The target was Tachylectin from Streptacidiphilus jiangxiensis, possibly a single domain of it.

Target sequence: MTQVTSTFDGTGDIFAVDGSGNLFRYHAPNYYGSQRTQIGTSWNTMSQIVGVGNTTGSGSDDIIAVDASTGILYRYTGPNYYGSQKVQIGTSWNTMTNLAAIPGNGTTDLLATNISTQNLYRYTGPNYSGSTATQVGNGW

Starting binder sequence: MKTIKQKFIEFVRNTDDPEKLLSLFEFGKNEEFREKFREEDGSPALSDAEAQLIMQIALRKIIEQQ

Structure prediction before any mutation:
Amino acid sequence: MTQVTSTFDGTGDIFAVDGSGNLFRYHAPNYYGSQRTQIGTSWNTMSQIVGVGNTTGSGSDDIIAVDASTGILYRYTGPNYYGSQKVQIGTSWNTMTNLAAIPGNGTTDLLATNISTQNLYRYTGPNYSGSTATQVGNGW
Amino acid sequence: MKTIKQKFIEFVRNTDDPEKLLSLFEFGKNEEFREKFREEDGSPALSDAEAQLIMQIALRKIIEQQ
Repeated sequence: MTQVTSTFDGTGDIFAVDGSGNLFRYHAPNYYGSQRTQIGTSWNTMSQIVGVGNTTGSGSDDIIAVDASTGILYRYTGPNYYGSQKVQIGTSWNTMTNLAAIPGNGTTDLLATNISTQNLYRYTGPNYSGSTATQVGNGW
Repeated sequence: MKTIKQKFIEFVRNTDDPEKLLSLFEFGKNEEFREKFREEDGSPALSDAEAQLIMQIALRKIIEQQ
């Protein structure tokens, strides 16, 4: 697997991308390959992925992803994560690394490190606008 | 000279030992973790958010090894 993230929905499940760009959901607690579900293709185009739970009220979990070539931040709403399920929610996210979900106040927030400054920021969900950024660390 | 924070960041990035990664995950969850690890000026080595990031990096690395 080239990328792994928690679904962040309380199940302990994970999303994972294989070497061919196939996106799978694996089920806790054992993560058996025989029980996985393929839920996307061409996910090798994403430099980072983060499960954030249901942030849209759709009833399905969302995935936040950074397109490696464009720096665009996308939200994919489930239950399948093919291209028709995405919405652009940000730009210039190729300047960030160490993306991770963190609980917010009624939201799922993102941590992200600015590559140039190594400062760690917290962004408020569900859209992670730059105006919500608060520095919460350094040296990353 | 490296700060205690820098040592934790380097350790979580560079270790592949699942036992050590699990220990880092448990430290990231535990507020007592922050109280025990302080820089020379007495400040906590890691903020709450930084400890959460250590925990999530450790977990990702454990899962990636499977």

All structures and binding effects described here were computed, and only experiments could confirm them.

The first round made I9N in helix 1 of the binder, and predicted binding was greatly reduced. I9 had packed against the target's W140, but with asparagine no reliable pose emerged. A small polar amide was probably a poor substitute for a hydrophobic side chain beside that indole ring. The starting design remained the incumbent.

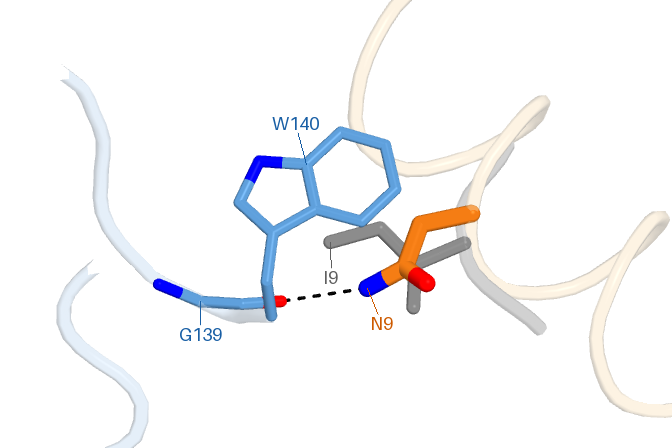
I9N beside target G139 and W140, with the old side chain gray, the new one orange and target residues blue. These views use one predicted model apiece and draw its polar contacts as dashes; the description keeps to bonds found in a majority of the models.

I54M, in helix 4, ranked better and became the incumbent. Both side chains touched the target's W140, but with methionine the binder's I57 also reached that residue and I9 met target G139, while I63 lost target I14. The flexible, unbranched side chain may have let its neighbors settle more closely around the tryptophan.

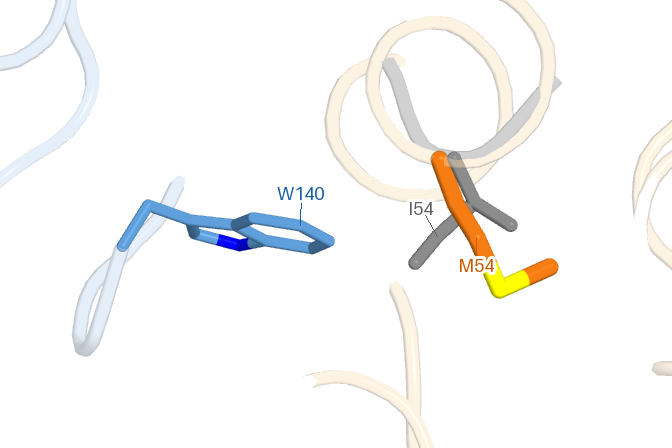
I54M with target W140.

With A49Y, also in helix 4, predicted binding was essentially unchanged. Alanine had touched only the target's V136, whereas tyrosine also covered I102, L111 and R122 and hydrogen-bonded to the arginine. The extra contacts brought no evident benefit, and the mutation was dropped.

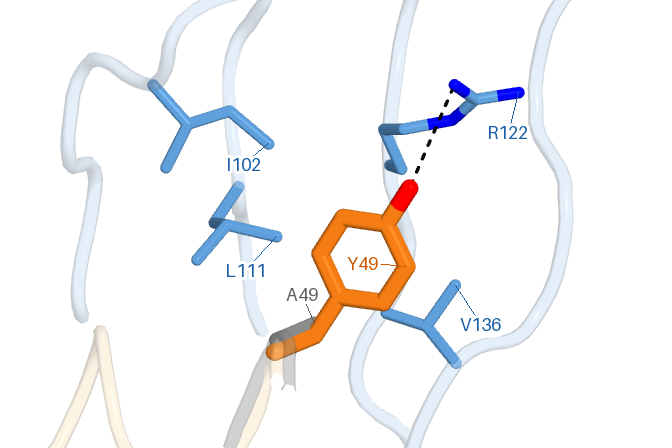
A49Y with target I102, L111, R122 and V136.

I9H+L53Y ranked far worse, and the complex could not be modelled with confidence. In the incumbent, I9 lay against the target's G139 and W140, and L53 in helix 4 against N98, L120 and W140. Either mutation could have been responsible, though the result echoed the earlier polar substitution at position 9.

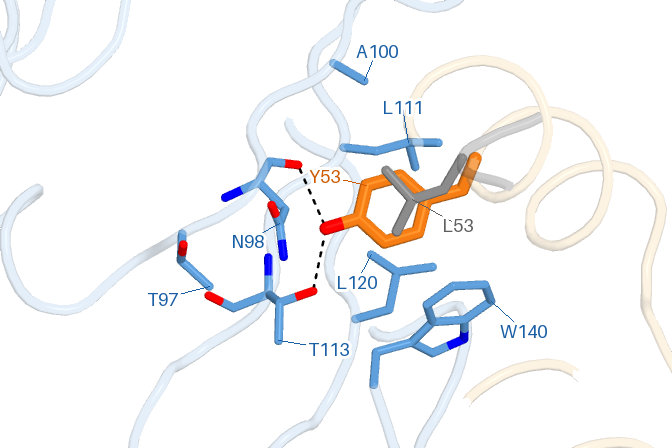
L53Y with target T97, N98, A100, L111, T113, L120 and W140.

L53Y+R60N was predicted to impair binding. Tyrosine kept the leucine's contacts, added the target's A100 and L111, and hydrogen-bonded to T113 and the N98 backbone. Further along helix 4, however, asparagine lost the arginine's hydrogen bond to the target's L99 backbone, and binder Q56 lost its bond to the A101 backbone. Those losses may have outweighed the gains, but the two mutations could not be judged separately.

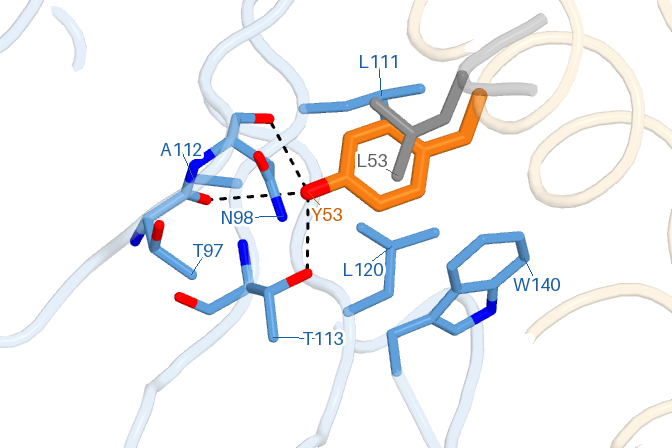
L53Y with target T97, N98, L111, A112, T113, L120 and W140.

Predicted binding improved with E35K+A49E, and both mutations were carried forward. Position 35, in helix 3, made no lasting target contact with either residue. E49 kept the target's V136, added L111 and formed a salt bridge with R122. That charge pairing was the likelier source of the gain, although an indirect effect of K35 could not be excluded.

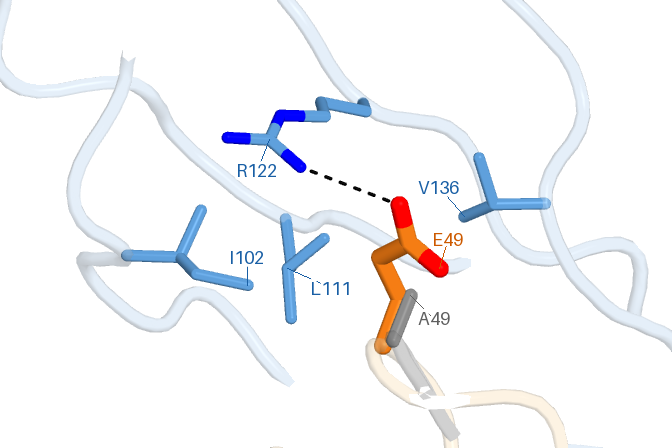
A49E with target I102, L111, R122 and V136.

E64L, near the end of helix 4, ranked better and gave the next incumbent. The glutamate had held no stable contact, while leucine lay along the target's M1, T2, Q3 and V4. Binder R60 also gained V4, though K5 packed less against target N138. A nonpolar side chain, cheaper to bury than a carboxylate, apparently suited this N-terminal patch.

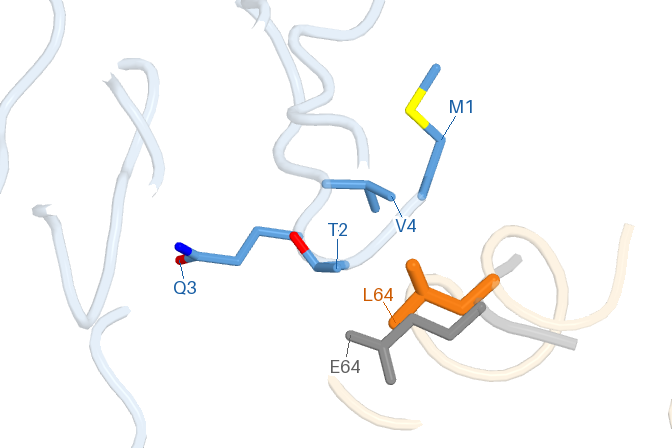
E64L with target M1, T2, Q3 and V4.

S47P+E49F sharply reduced predicted binding and left no dependable pose. S47, in the loop before helix 4, had hydrogen-bonded to the target's V136 backbone, and proline has no donor for such a bond. Phenylalanine could not preserve the salt bridge to target R122. Since tyrosine had been tolerated at position 49, proline was the stronger suspect.

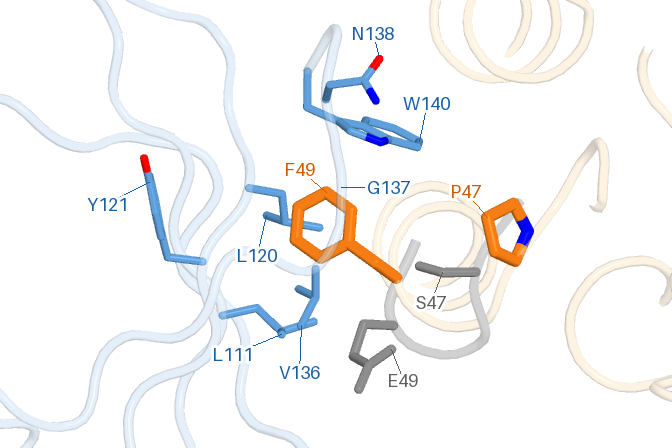
S47P+E49F laid onto the incumbent's pose, with target L111, L120, Y121, V136, G137, N138 and W140.

V12F+R13T, in helix 1, ranked worse. Phenylalanine packed against the target's W140, which valine had only grazed, but threonine gave up the arginine's hydrogen bond to the W140 backbone. Binder I57 also shifted from W140 to target N98. The added aromatic contact seemingly did not make up for these changes.

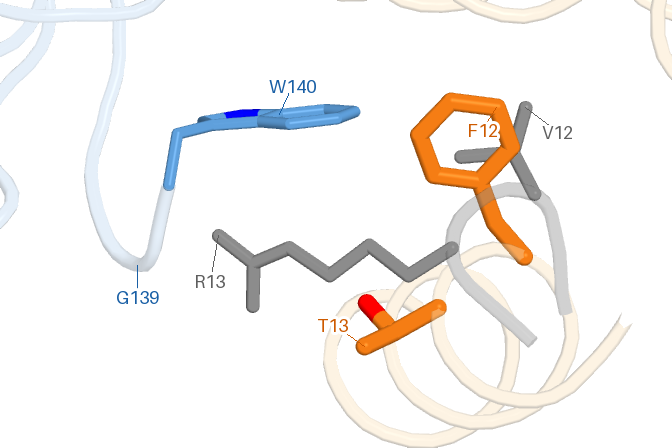
V12F+R13T with target G139 and W140.

K5R, in the same helix, was predicted to impair binding despite conserving the charge. Lysine had hydrogen-bonded to both the backbone and side chain of the target's N138. Arginine packed against that residue but kept only the backbone bond, and binder M54 lost target W140. The broader guanidinium group perhaps fitted less well than a compact amine.

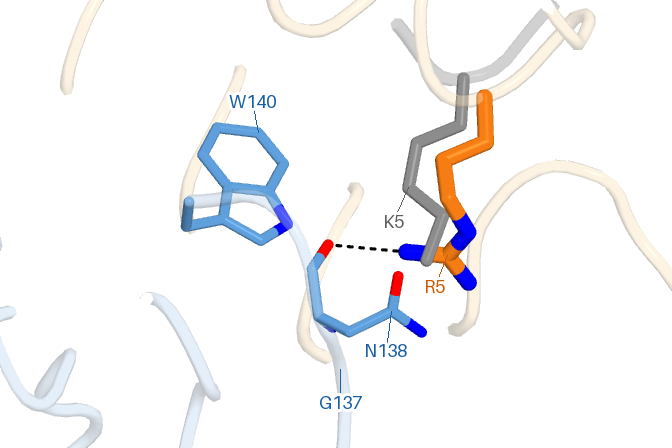
K5R with target G137, N138 and W140.

For R13L+L53H, predicted binding was much reduced. Leucine could not reproduce the arginine's bond to the target's W140 backbone, and binder K5 lost its bond to the N138 backbone. Histidine retained the contacts of L53 and added a hydrogen bond to target T113. Losing R13 was a plausible cause, as was placing a polar ring among hydrophobic residues.

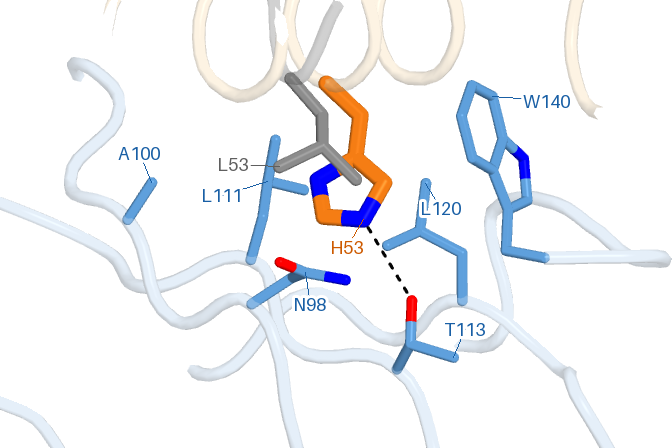
L53H with target N98, A100, L111, T113, L120 and W140.

K5L ranked far below the incumbent. Leucine only brushed the target's N138 and W140 and made none of the lysine's hydrogen bonds. Binder S47 and E50 also lost their bonds to the target backbone at V136 and N138, respectively, suggesting that K5 helped hold a wider polar network in place.

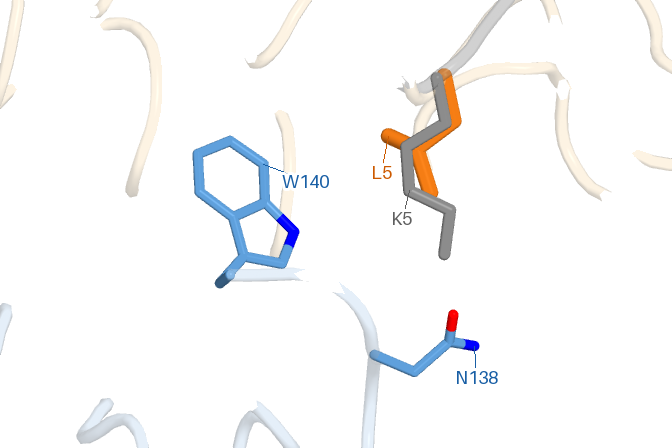
K5L with target N138 and W140.

The reversion M54I reduced predicted binding. Isoleucine still touched the target's W140, but binder I9 lost target G139 and I57 lost W140. These were the very contacts that had arrived with methionine, supporting the idea that it acted through the surrounding packing.

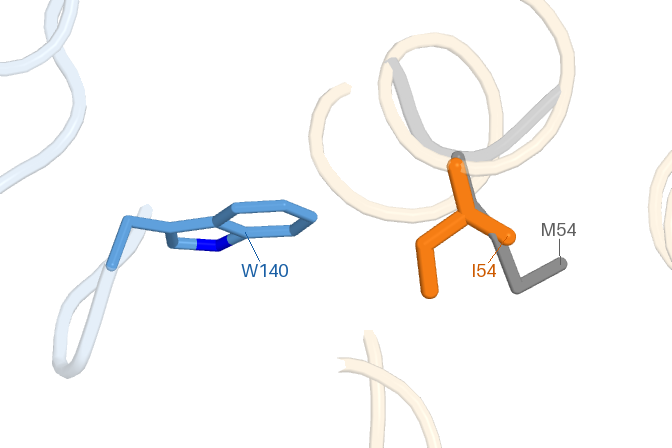
M54I with target W140.

E49R was predicted to impair binding severely. Arginine kept the packing against the target's I102, L111 and V136, but replaced the salt bridge with a positive charge close to R122. Repulsion was the probable cause, given that neutral alanine and tyrosine had both been accommodated here.

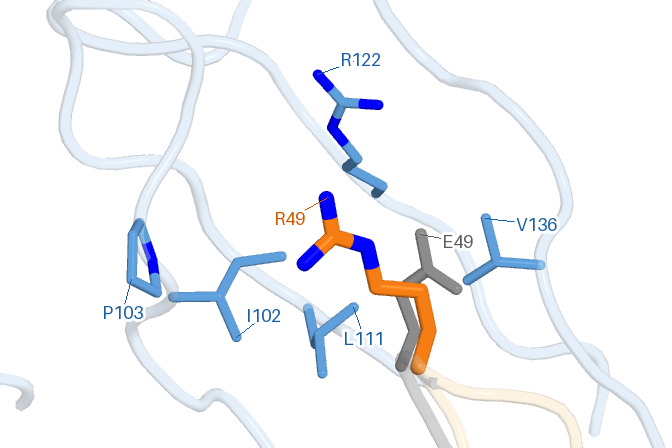
E49R with target I102, P103, L111, R122 and V136.

L53M+R60A ranked much worse. Methionine preserved the leucine's contacts and added the target's L111. Alanine lost the bond to the target's L99 backbone and hardly reached V4, while binder L64 let go of target T2 and Q3. The losses clustered around position 60, pointing to the missing arginine without clearing M53.

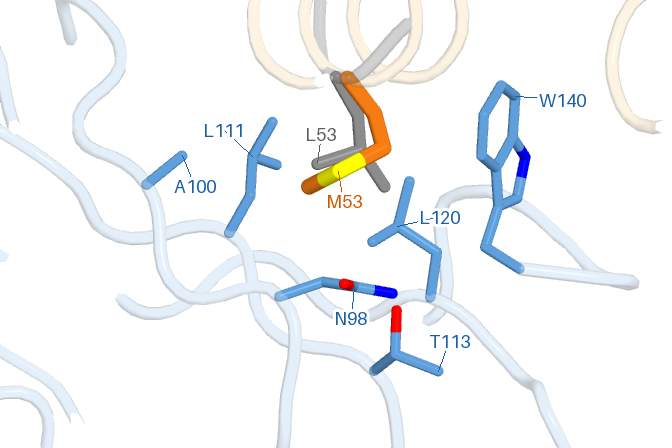
L53M with target N98, A100, L111, T113, L120 and W140.

Q52M, in helix 4, left predicted binding about the same and was not kept. Methionine rested on the target's I102 as glutamine had, and binder Q56 gained a contact with target A100. Making this side chain more hydrophobic offered no apparent advantage.

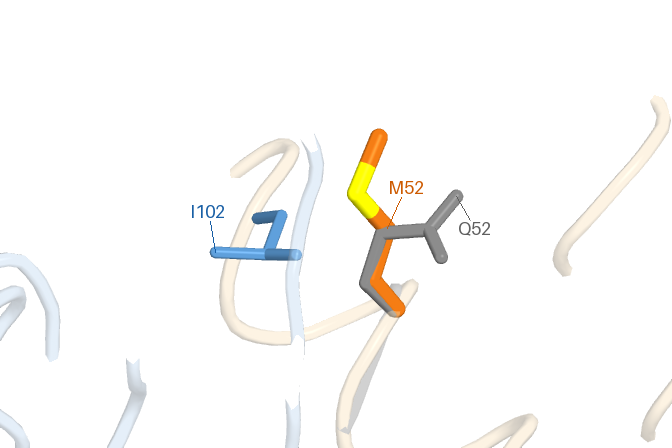
Q52M with target I102.

Predicted binding was strongly reduced by E50D+R60F, both in helix 4. The shorter aspartate still hydrogen-bonded to the target's W140, but lost the glutamate's bond to the N138 backbone and its packing against G137 and W140. Phenylalanine touched target Q3 and V4 but could not bond to the L99 backbone. Both substitutions removed backbone bonds, so either may have contributed.

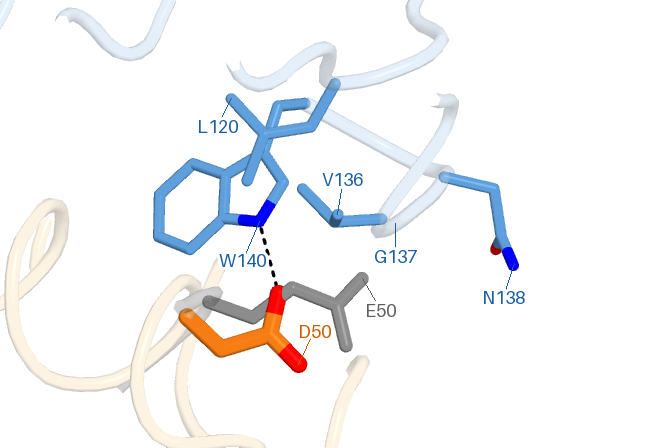
E50D with target L120, V136, G137, N138 and W140.

L53P+M54Q ranked far worse and yielded no credible pose. Both original residues had packed against the target's W140, with L53 also meeting N98 and L120. Proline could have distorted helix 4, and glutamine would have made this surface more polar, but their effects were not separable.

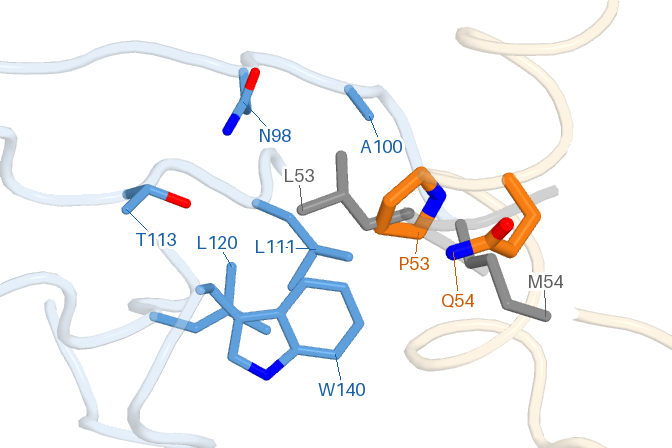
L53P+M54Q with target N98, A100, L111, T113, L120 and W140.

E50A caused a large reduction in predicted binding. Alanine still touched the target's W140 but lost the hydrogen bonds to it and to the N138 backbone, along with the G137 contact. Binder I9, S47 and M54 lost contacts too, despite gains at E49 and Q52. As with aspartate, the changes suggested that glutamate's reach helped organize this region.

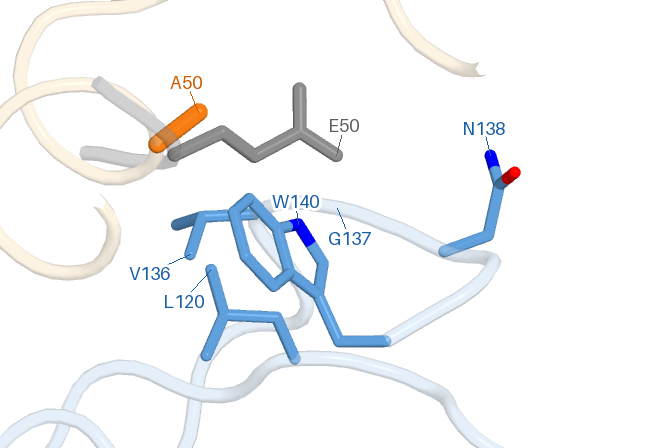
E50A with target L120, V136, G137, N138 and W140.

The best design was the incumbent from round seven, carrying E35K+A49E+I54M+E64L. It ranked far better than the starting binder, and its interface was predicted with confidence.

Final binder sequence: MKTIKQKFIEFVRNTDDPEKLLSLFEFGKNEEFRKKFREEDGSPALSDEEAQLMMQIALRKIILQQ

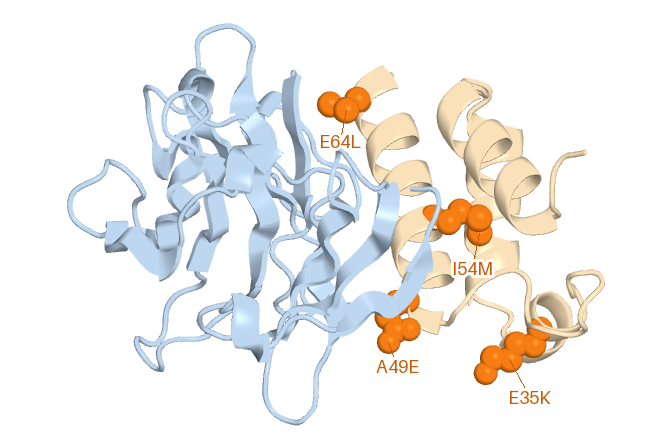
The final complex, with the target pale blue, the binder pale orange and side chains that differ from the start as orange spheres.

The predictions favored a binder that surrounded the target's W140 with hydrophobic side chains at I9, L53, M54 and I57, with methionine preferred over isoleucine at 54. Around that core they favored precise hydrogen bonding: lysine at 5 to target N138, glutamate at 50 to N138 and W140, and serine at 47 to the V136 backbone. Arginines at 13 and 60, bonding to the target backbone at W140 and L99, also appeared worth keeping, although they, like S47 and L53, were changed only alongside other residues. Glutamate at 49 suited the target's R122, leucine at 64 suited its N-terminal patch, and position 52 accepted glutamine or methionine.

The predictions argued against polar residues at 9, a positive charge at 49, arginine or leucine at 5, shorter side chains at 50 and, less certainly, proline at 47 or 53. Extra contacts alone did not reliably improve predicted binding, especially when hydrogen bonds to the target's backbone were lost along the way.